User: The target is a PTS EIIB type-4 domain-containing protein from Lactobacillales.

Target sequence: MAISFIRIDDRIIHGQVVTRWMSERKCDGVVAVDDPSANNPVLAKMLKSAVPSPLKGFVLTEEEIIKKWPKIVESKRNYFLIARSPETLVRIYESGVDFISEHQELNVGPMSVRDGAKKYGKNLSIIPSEEVAFDTLQKNGMTVSFQLVPDSKKKTWNELKAEGGES

Starting binder: MSAQEEYDRKFDRHFNILLSLMRKGHPDRRLVLEHLIEIIEGLKRAGITKKQRTEPIKFIVSQFDLEDLYEEVKDKI

Backbone model:
Amino acid sequence: MAISFIRIDDRIIHGQVVTRWMSERKCDGVVAVDDPSANNPVLAKMLKSAVPSPLKGFVLTEEEIIKKWPKIVESKRNYFLIARSPETLVRIYESGVDFISEHQELNVGPMSVRDGAKKYGKNLSIIPSEEVAFDTLQKNGMTVSFQLVPDSKKKTWNELKAEGGES
Amino acid sequence: MSAQEEYDRKFDRHFNILLSLMRKGHPDRRLVLEHLIEIIEGLKRAGITKKQRTEPIKFIVSQFDLEDLYEEVKDKI
């Protein structure tokens, strides 16, 4: 077991939110996958520092996690895996990063308003390509749940689809 | 001490203070602004482009639940 928590968050790492989830899930470190963040040295440094000491944060490109995945799996550590979009998760999964075999739950945090997005709730706006990505992750064995912090209301993707989004 | 080493040390100091403030439930807005502005000015003096410093500043702001924080600094970025 190398992954103890998988989350979508449009901020990537939010120190207080990650700390709250660490009280509910074992965590030895945080792996964030986001090409723009990994390629901005100032941002990457800030993201890593938002992980509470003594835990380590890693900010990787998609290519970097693909290369490092065998070592991550063999590490015997409990990592949080965080991405900005479910599309990132689908792409790395299709490239051999089998995080689903390690952890079958996807937690979804805030997703920002964007052109073409449907609003499914407060702080939750989803574009069609992200809906497809959530469907793909479910087809491959994940339970997709929307919950900002451990104390907040939890809804599944199937529940949200049944309620319908608002344009 | 080189300019780069002095920049790195000042950046780390202000950012470490911001990290401490991020962990508080009700951080002092004035202190947050003071250190955030020092980060912005430090990045500008280091030659970090506006494109490269904008997302880091948005990231710091996103860590605080303080009304209109980004609006107070956006023109300084």
């Amino acid at each position: 077991m190398a992954i103890s928590f998988i989350r979508i968050d449009d901020r990537i790492i939010h120190g207080q939110v990650v700390t709250r989830w660490m009280s509910e899930r074992k965590c030895d470190g945080v792996v964030a996958v986001d090409d723009p963040s990994a390629n901005n040295p100032v941002l990457a440094k800030m993201l890593k520092s938002a992980v509470p000491s003594p835990l380590k944060g890693f900010v990787l490109t998609e290519e970097e996690i693909i290369k490092k995945w065998p070592k991550i799996v063999e590490s015997k550590r409990n990592y949080f895996l965080i991405a900005r979009s479910p599309e990132t998760l689908v792409r790395i999964y299709e490239s051999g990063v089998d995080f689903i075999s390690e952890h079958q739950e996807l937690n979804v945090g805030p997703m920002s308003v964007r052109d073409g997005a449907k609003k499914y709730g407060k702080n939750l706006s989803i574009i069609p390509s992200e809906e497809v990505a959530f469907d793909t992750l479910q087809k491959n064995g994940m339970t997709v749940s929307f919950q900002l912090v451990p104390d907040s209301k939890k809804k599944t993707w199937n529940e949200l689809k049944a309620e319908g989004g608002e344009s | 001490m080189s300019a780069q080493e002095e920049y790195d040390r000042k950046f780390d100091r202000h950012f470490n203070i911001l990290l401490s403030l991020m962990r508080k439930g009700h951080p002092d807005r004035r202190l947050v602004l003071e250190h955030l502005i020092e980060i912005i000015e430090g990045l500008k003096r280091a030659g970090i482009t506006k494109k490269q410093r904008t997302e880091p500043i948005k990231f710091i702001v996103s860590q605080f639940d303080l009304e209109d924080l980004y609006e107070e600094v956006k023109d300084k970025i």

All structures and binding outcomes here are computational predictions, and none has been measured.

Assess whether the binder edits P56M+E71D damage binding. P56, in helix 3, rests against target N40, V42, L43 and M46; E71, in helix 4, makes no lasting contact.

Model: They do; predicted binding suffers badly, and no reliable bound arrangement emerges. Methionine may fit poorly where the compact proline sits, though the two edits aren't separated.

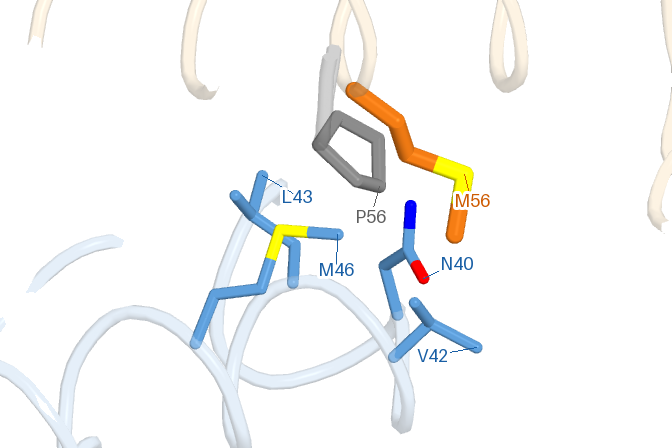
P56M beside target N40, V42, L43 and M46, with the old side chain gray, the new one orange and target residues blue. Dashes in these pictures mark polar contacts in a single prediction; some don't hold up in repeat predictions, and the text doesn't count them.

User: Is L43W+F59E bad news? Binder L43, in helix 2, touches target V42; F59, in helix 3, covers target L43, M46, L47 and A50.

Model: Yes, very bad news in the prediction. W43 keeps V42, but E59 loses A50, and binder L19, M22 and P56 lose contacts too. A charge against this hydrophobic patch may be costly, as may tryptophan's bulk.

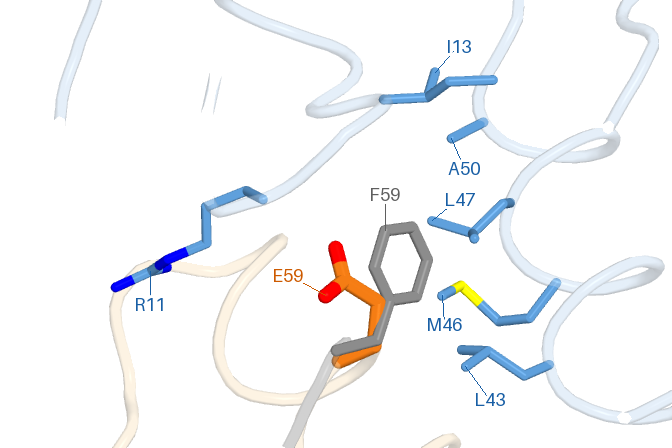
F59E with target L43, M46, L47 and A50.

User: Does L19F+E55W beat the running best? L19, in helix 1, lies against target S49; E55, in helix 3, grazes target L43.

Model: No, it's predicted to be a far poorer binder. Its placement is uncertain, so contacts can't show which larger side chain is responsible.

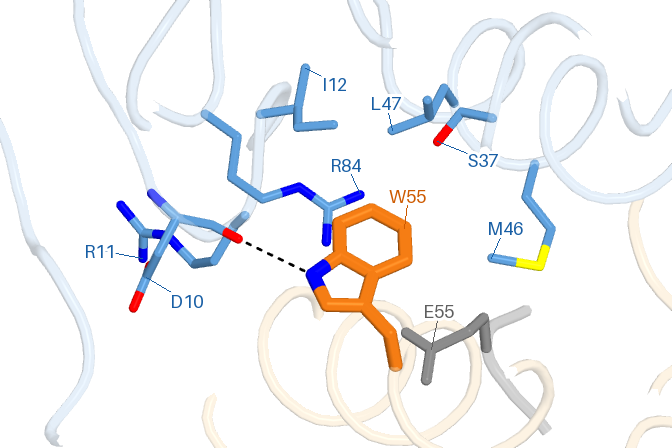
E55W with target R11, S37, M46 and L47.

User: Assess whether Q52E+E67D damages binding. Q52, in helix 3, makes a backbone hydrogen bond to target N40; loop residue E67 has no steady partner.

Model: It doesn't; predicted binding is about the same. E52 keeps the bond, presumably because it doesn't need the glutamine side chain, and D67 stays uninvolved. Neither edit is kept.

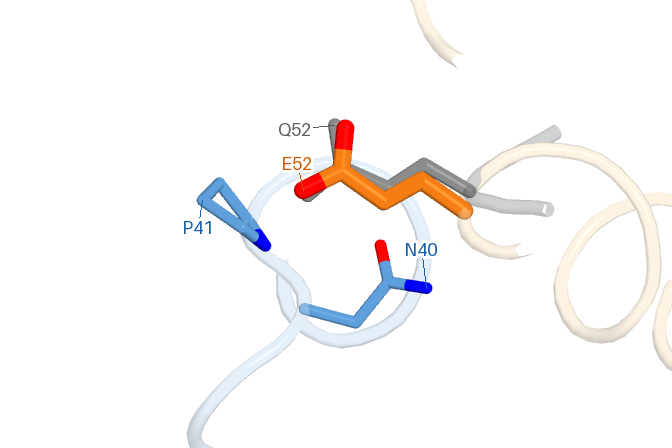
Q52E beside target N40 and P41.

User: Is Q63E bad news? Q63, in helix 3, touches target H14 and hydrogen-bonds to the backbone of I13 and G15.

Model: Yes, predicted binding falls sharply. E63 trades those contacts for a salt bridge with target R11, and binder M22 loses its bond to target Q16. Glutamate lacks glutamine's hydrogen-bond donor, which this target loop probably needs.

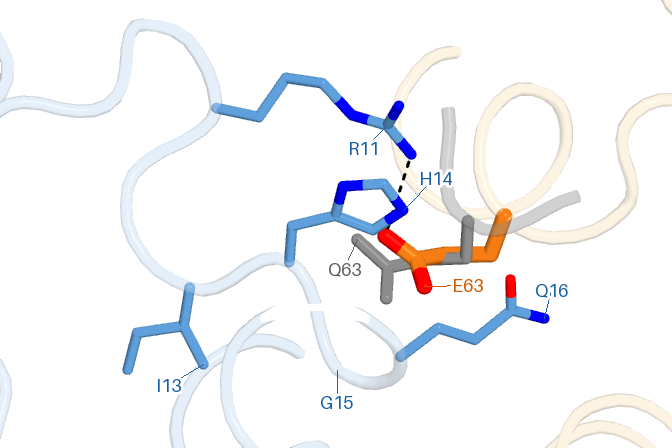
Q63E with target R11, I13, H14 and G15.

User: Is the P56R mutant better than the running best? It replaces the proline against target N40, V42, L43 and M46.

Model: No, it's expected to bind far more poorly, with no dependable placement. A long, charged side chain likely suits this snug, mostly hydrophobic spot badly.

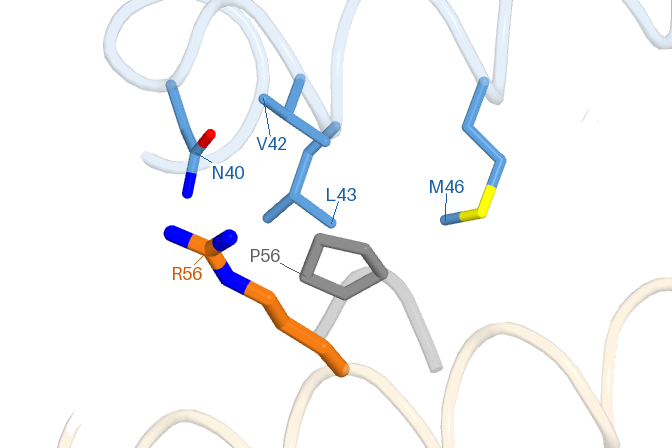
P56R beside target N40, V42, L43 and M46.

User: Assess whether P56M+S62T damages binding. Besides that proline, it changes S62 in helix 3, which touches target R11 and makes a backbone hydrogen bond to H14.

Model: It does; modelled binding suffers greatly, and the complex is uncertain. Losing proline is again a suspect, though threonine's branching could also strain the helix.

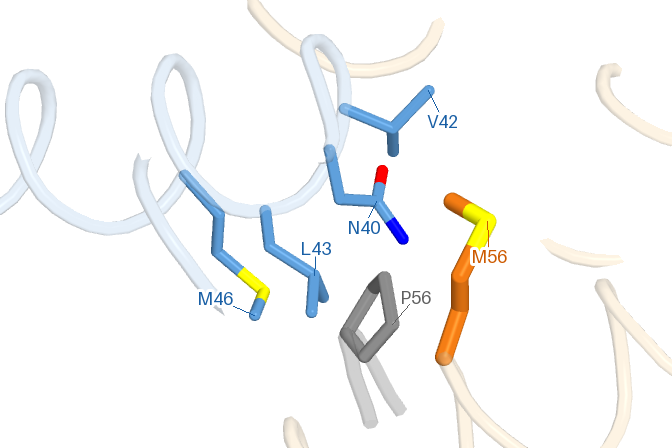
P56M with target N40, V42, L43 and M46.

User: Is F15M bad news? F15, in helix 1, leans on target M46 and S49.

Model: Yes, predicted binding weakens. M15 keeps M46 but loses S49, perhaps because a slim, flexible chain covers less surface than the ring.

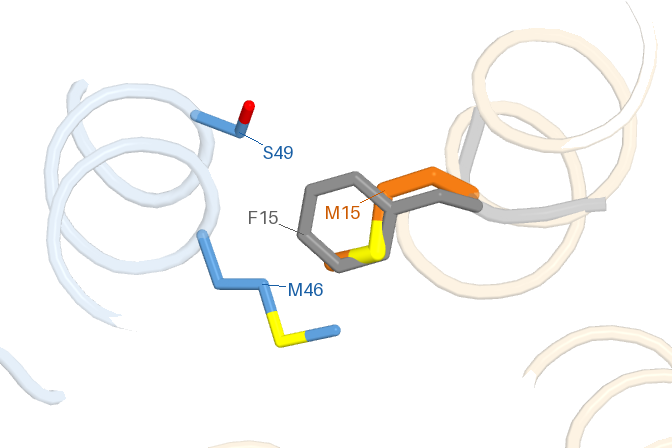
F15M beside target M46 and S49.

User: Does L19H, replacing the leucine against target S49, make a better binder?

Model: No, a much poorer one is predicted. H19 still touches S49 and adds a hydrogen bond to its backbone. That bond may not repay the cost of shielding a polar ring from water.

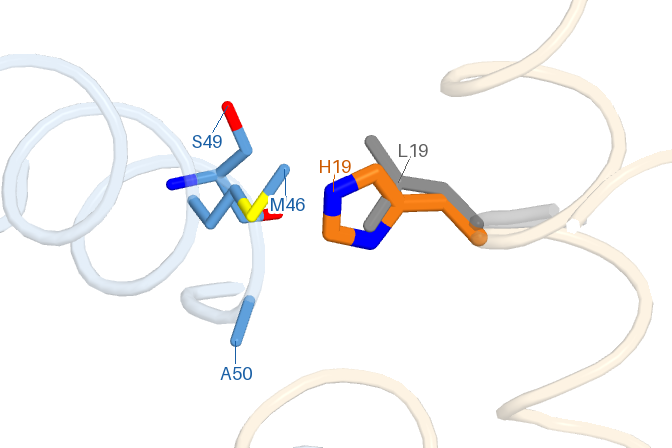
L19H with target M46, S49 and A50.

User: Assess whether L21K+P56M damages binding. L21, in helix 1, has no regular target contact; P56 meets target N40, V42, L43 and M46.

Model: It does; computed binding suffers heavily. K21 stays off the target, M56 loses N40, and binder F11, L43 and Q52 each lose a contact. Every mutant replacing P56 so far fares badly, suggesting that proline lets the helices seat closely.

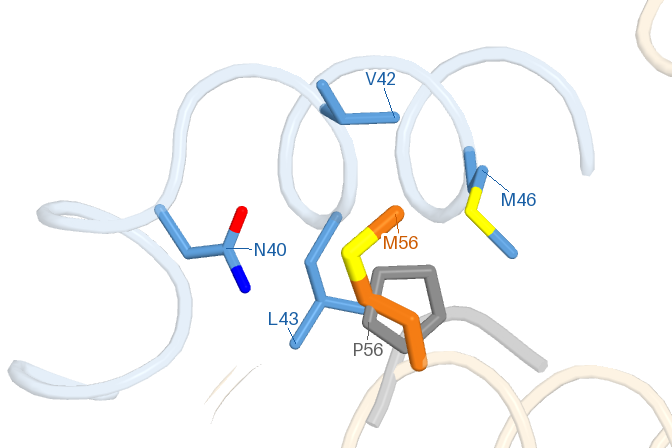
P56M alongside target N40, V42, L43 and M46.

User: Is I39V bad news? I39, in helix 2, only brushes target M46.

Model: No, the prediction is neither good nor bad. V39 also brushes M46, and binder Q63 gains a backbone hydrogen bond to target H14. So marginal a contact probably tolerates trimming. The starting design remains the running best.

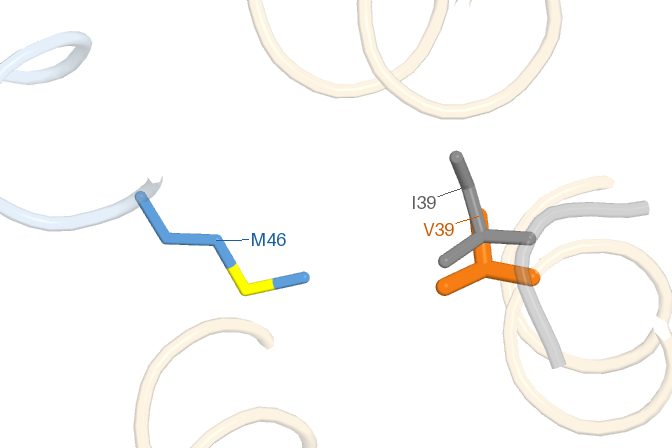
I39V beside target M46.

User: Is F15L+R23F better than the running best? In helix 1, F15 contacts target M46 and S49, while R23 just reaches target Q16.

Model: Yes, it's predicted to be the better binder, and both edits carry forward. L15 keeps only M46, while F23 settles against target G15 and P52. Glycine and proline plausibly offer the ring a good resting surface, but neither edit is tested alone.

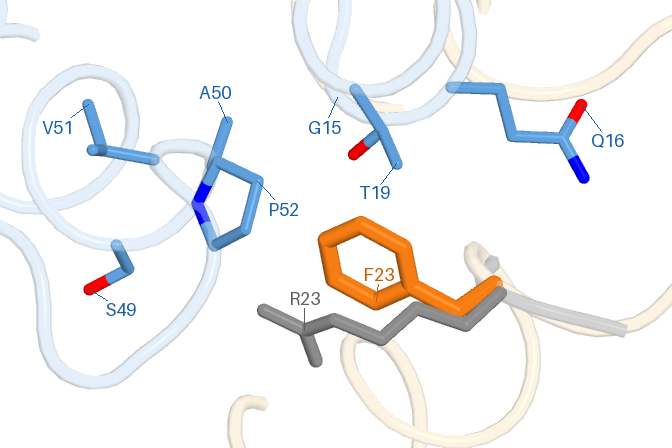
R23F with target G15, Q16, T19 and P52.

User: Assess whether L19Y+F23T damages binding. L19 touches target S49, and F23 covers target G15 and P52.

Model: It does; predicted binding suffers severely. Y19 contacts target S49 and A50 and hydrogen-bonds to the M46 backbone, but T23 merely grazes Q16, and binder S62 loses its bond to target H14. Both the lost phenyl ring and crowding by tyrosine could contribute.

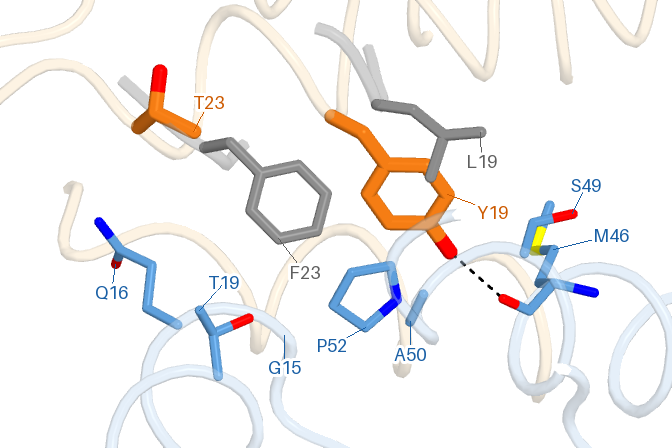
L19Y+F23T with target G15, Q16, M46, S49, A50 and P52.

User: Is E55K+F59L bad news? E55 skims target L43; F59 lies across target L43, M46, L47 and A50.

Model: Yes, predicted binding is far worse, with no trustworthy bound structure. The charge reversal and the reshaped hydrophobic side chain can't be told apart as causes.

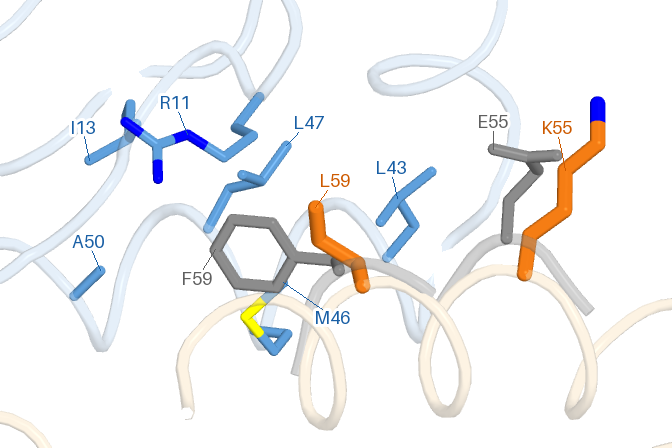
E55K+F59L with target R11, L43, M46 and L47.

User: Is F59A better than the running best? It removes the ring from that same patch.

Model: Yes, it's the better binder by prediction and becomes the running best. A59 hardly reaches target L43, M46 and L47, while M46 exchanges its contacts with binder F11 and P56 for one with Q63. The contacts don't readily explain the gain; perhaps a small, helix-favoring residue lets helix 3 sit more comfortably.

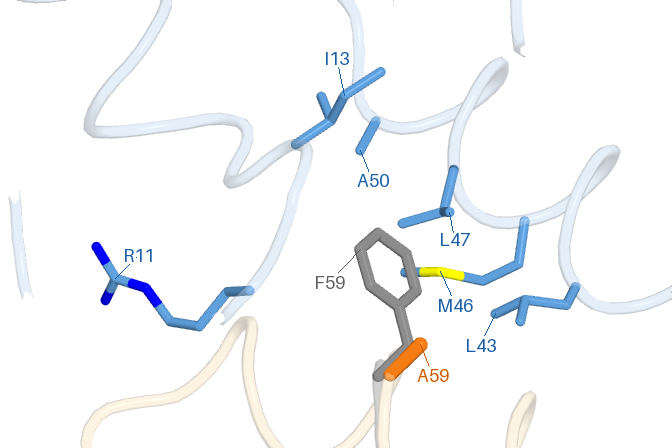
F59A with target L43, M46, L47 and A50.

User: Assess whether D8M+E55D damages binding. D8, in helix 1, has no persistent target contact; E55 lightly touches target N40 and L43.

Model: It doesn't; predicted binding improves, and both edits stay. M8 finds no steady partner, D55 grazes L43, and binder loop residue I48 now meets target V42. An indirect adjustment is possible, but the contacts single out neither edit.

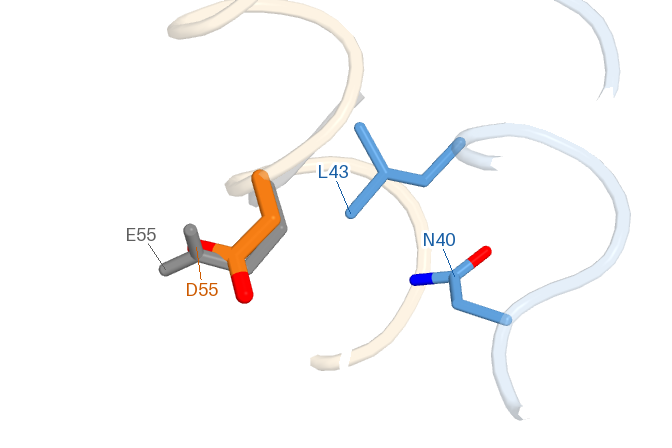
E55D beside target N40 and L43.

User: Which design is best overall?

Model: The one carrying D8M+F15L+R23F+E55D+F59A, predicted to bind far better than the start, with a confidently modelled interface.

Its sequence: MSAQEEYMRKFDRHLNILLSLMFKGHPDRRLVLEHLIEIIEGLKRAGITKKQRTDPIKAIVSQFDLEDLYEEVKDKI

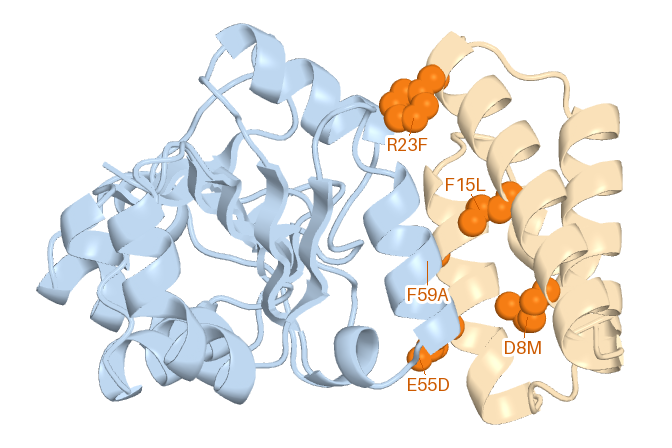
The whole final complex, with the target pale blue, the binder pale orange and side chains that differ from the start as orange spheres.

User: What does this target want from a binder?

Model: The predictions favor hydrophobic cover for target V42, L43 and M46, supplied by binder F11, L15, L43, I48, P56 and I60, with leucine at 19 against target S49 and A50. An aromatic ring at 23 appears to suit target G15 and P52.

Polar contacts frame that patch. Binder Q63's neutral amide bonds to the backbone of target I13 and G15, and binder D12 pairs with target K45. Binder M22, Q52 and S62 make backbone hydrogen bonds to target Q16, N40 and H14, respectively.

The predictions also favor keeping helix 3's side chains compact at 56 and 59, with proline and alanine. They argue against long side chains at 56, glutamate at 63 and rings at 19, though only histidine is tested alone there. An added hydrogen bond or salt bridge does not by itself mean better predicted binding.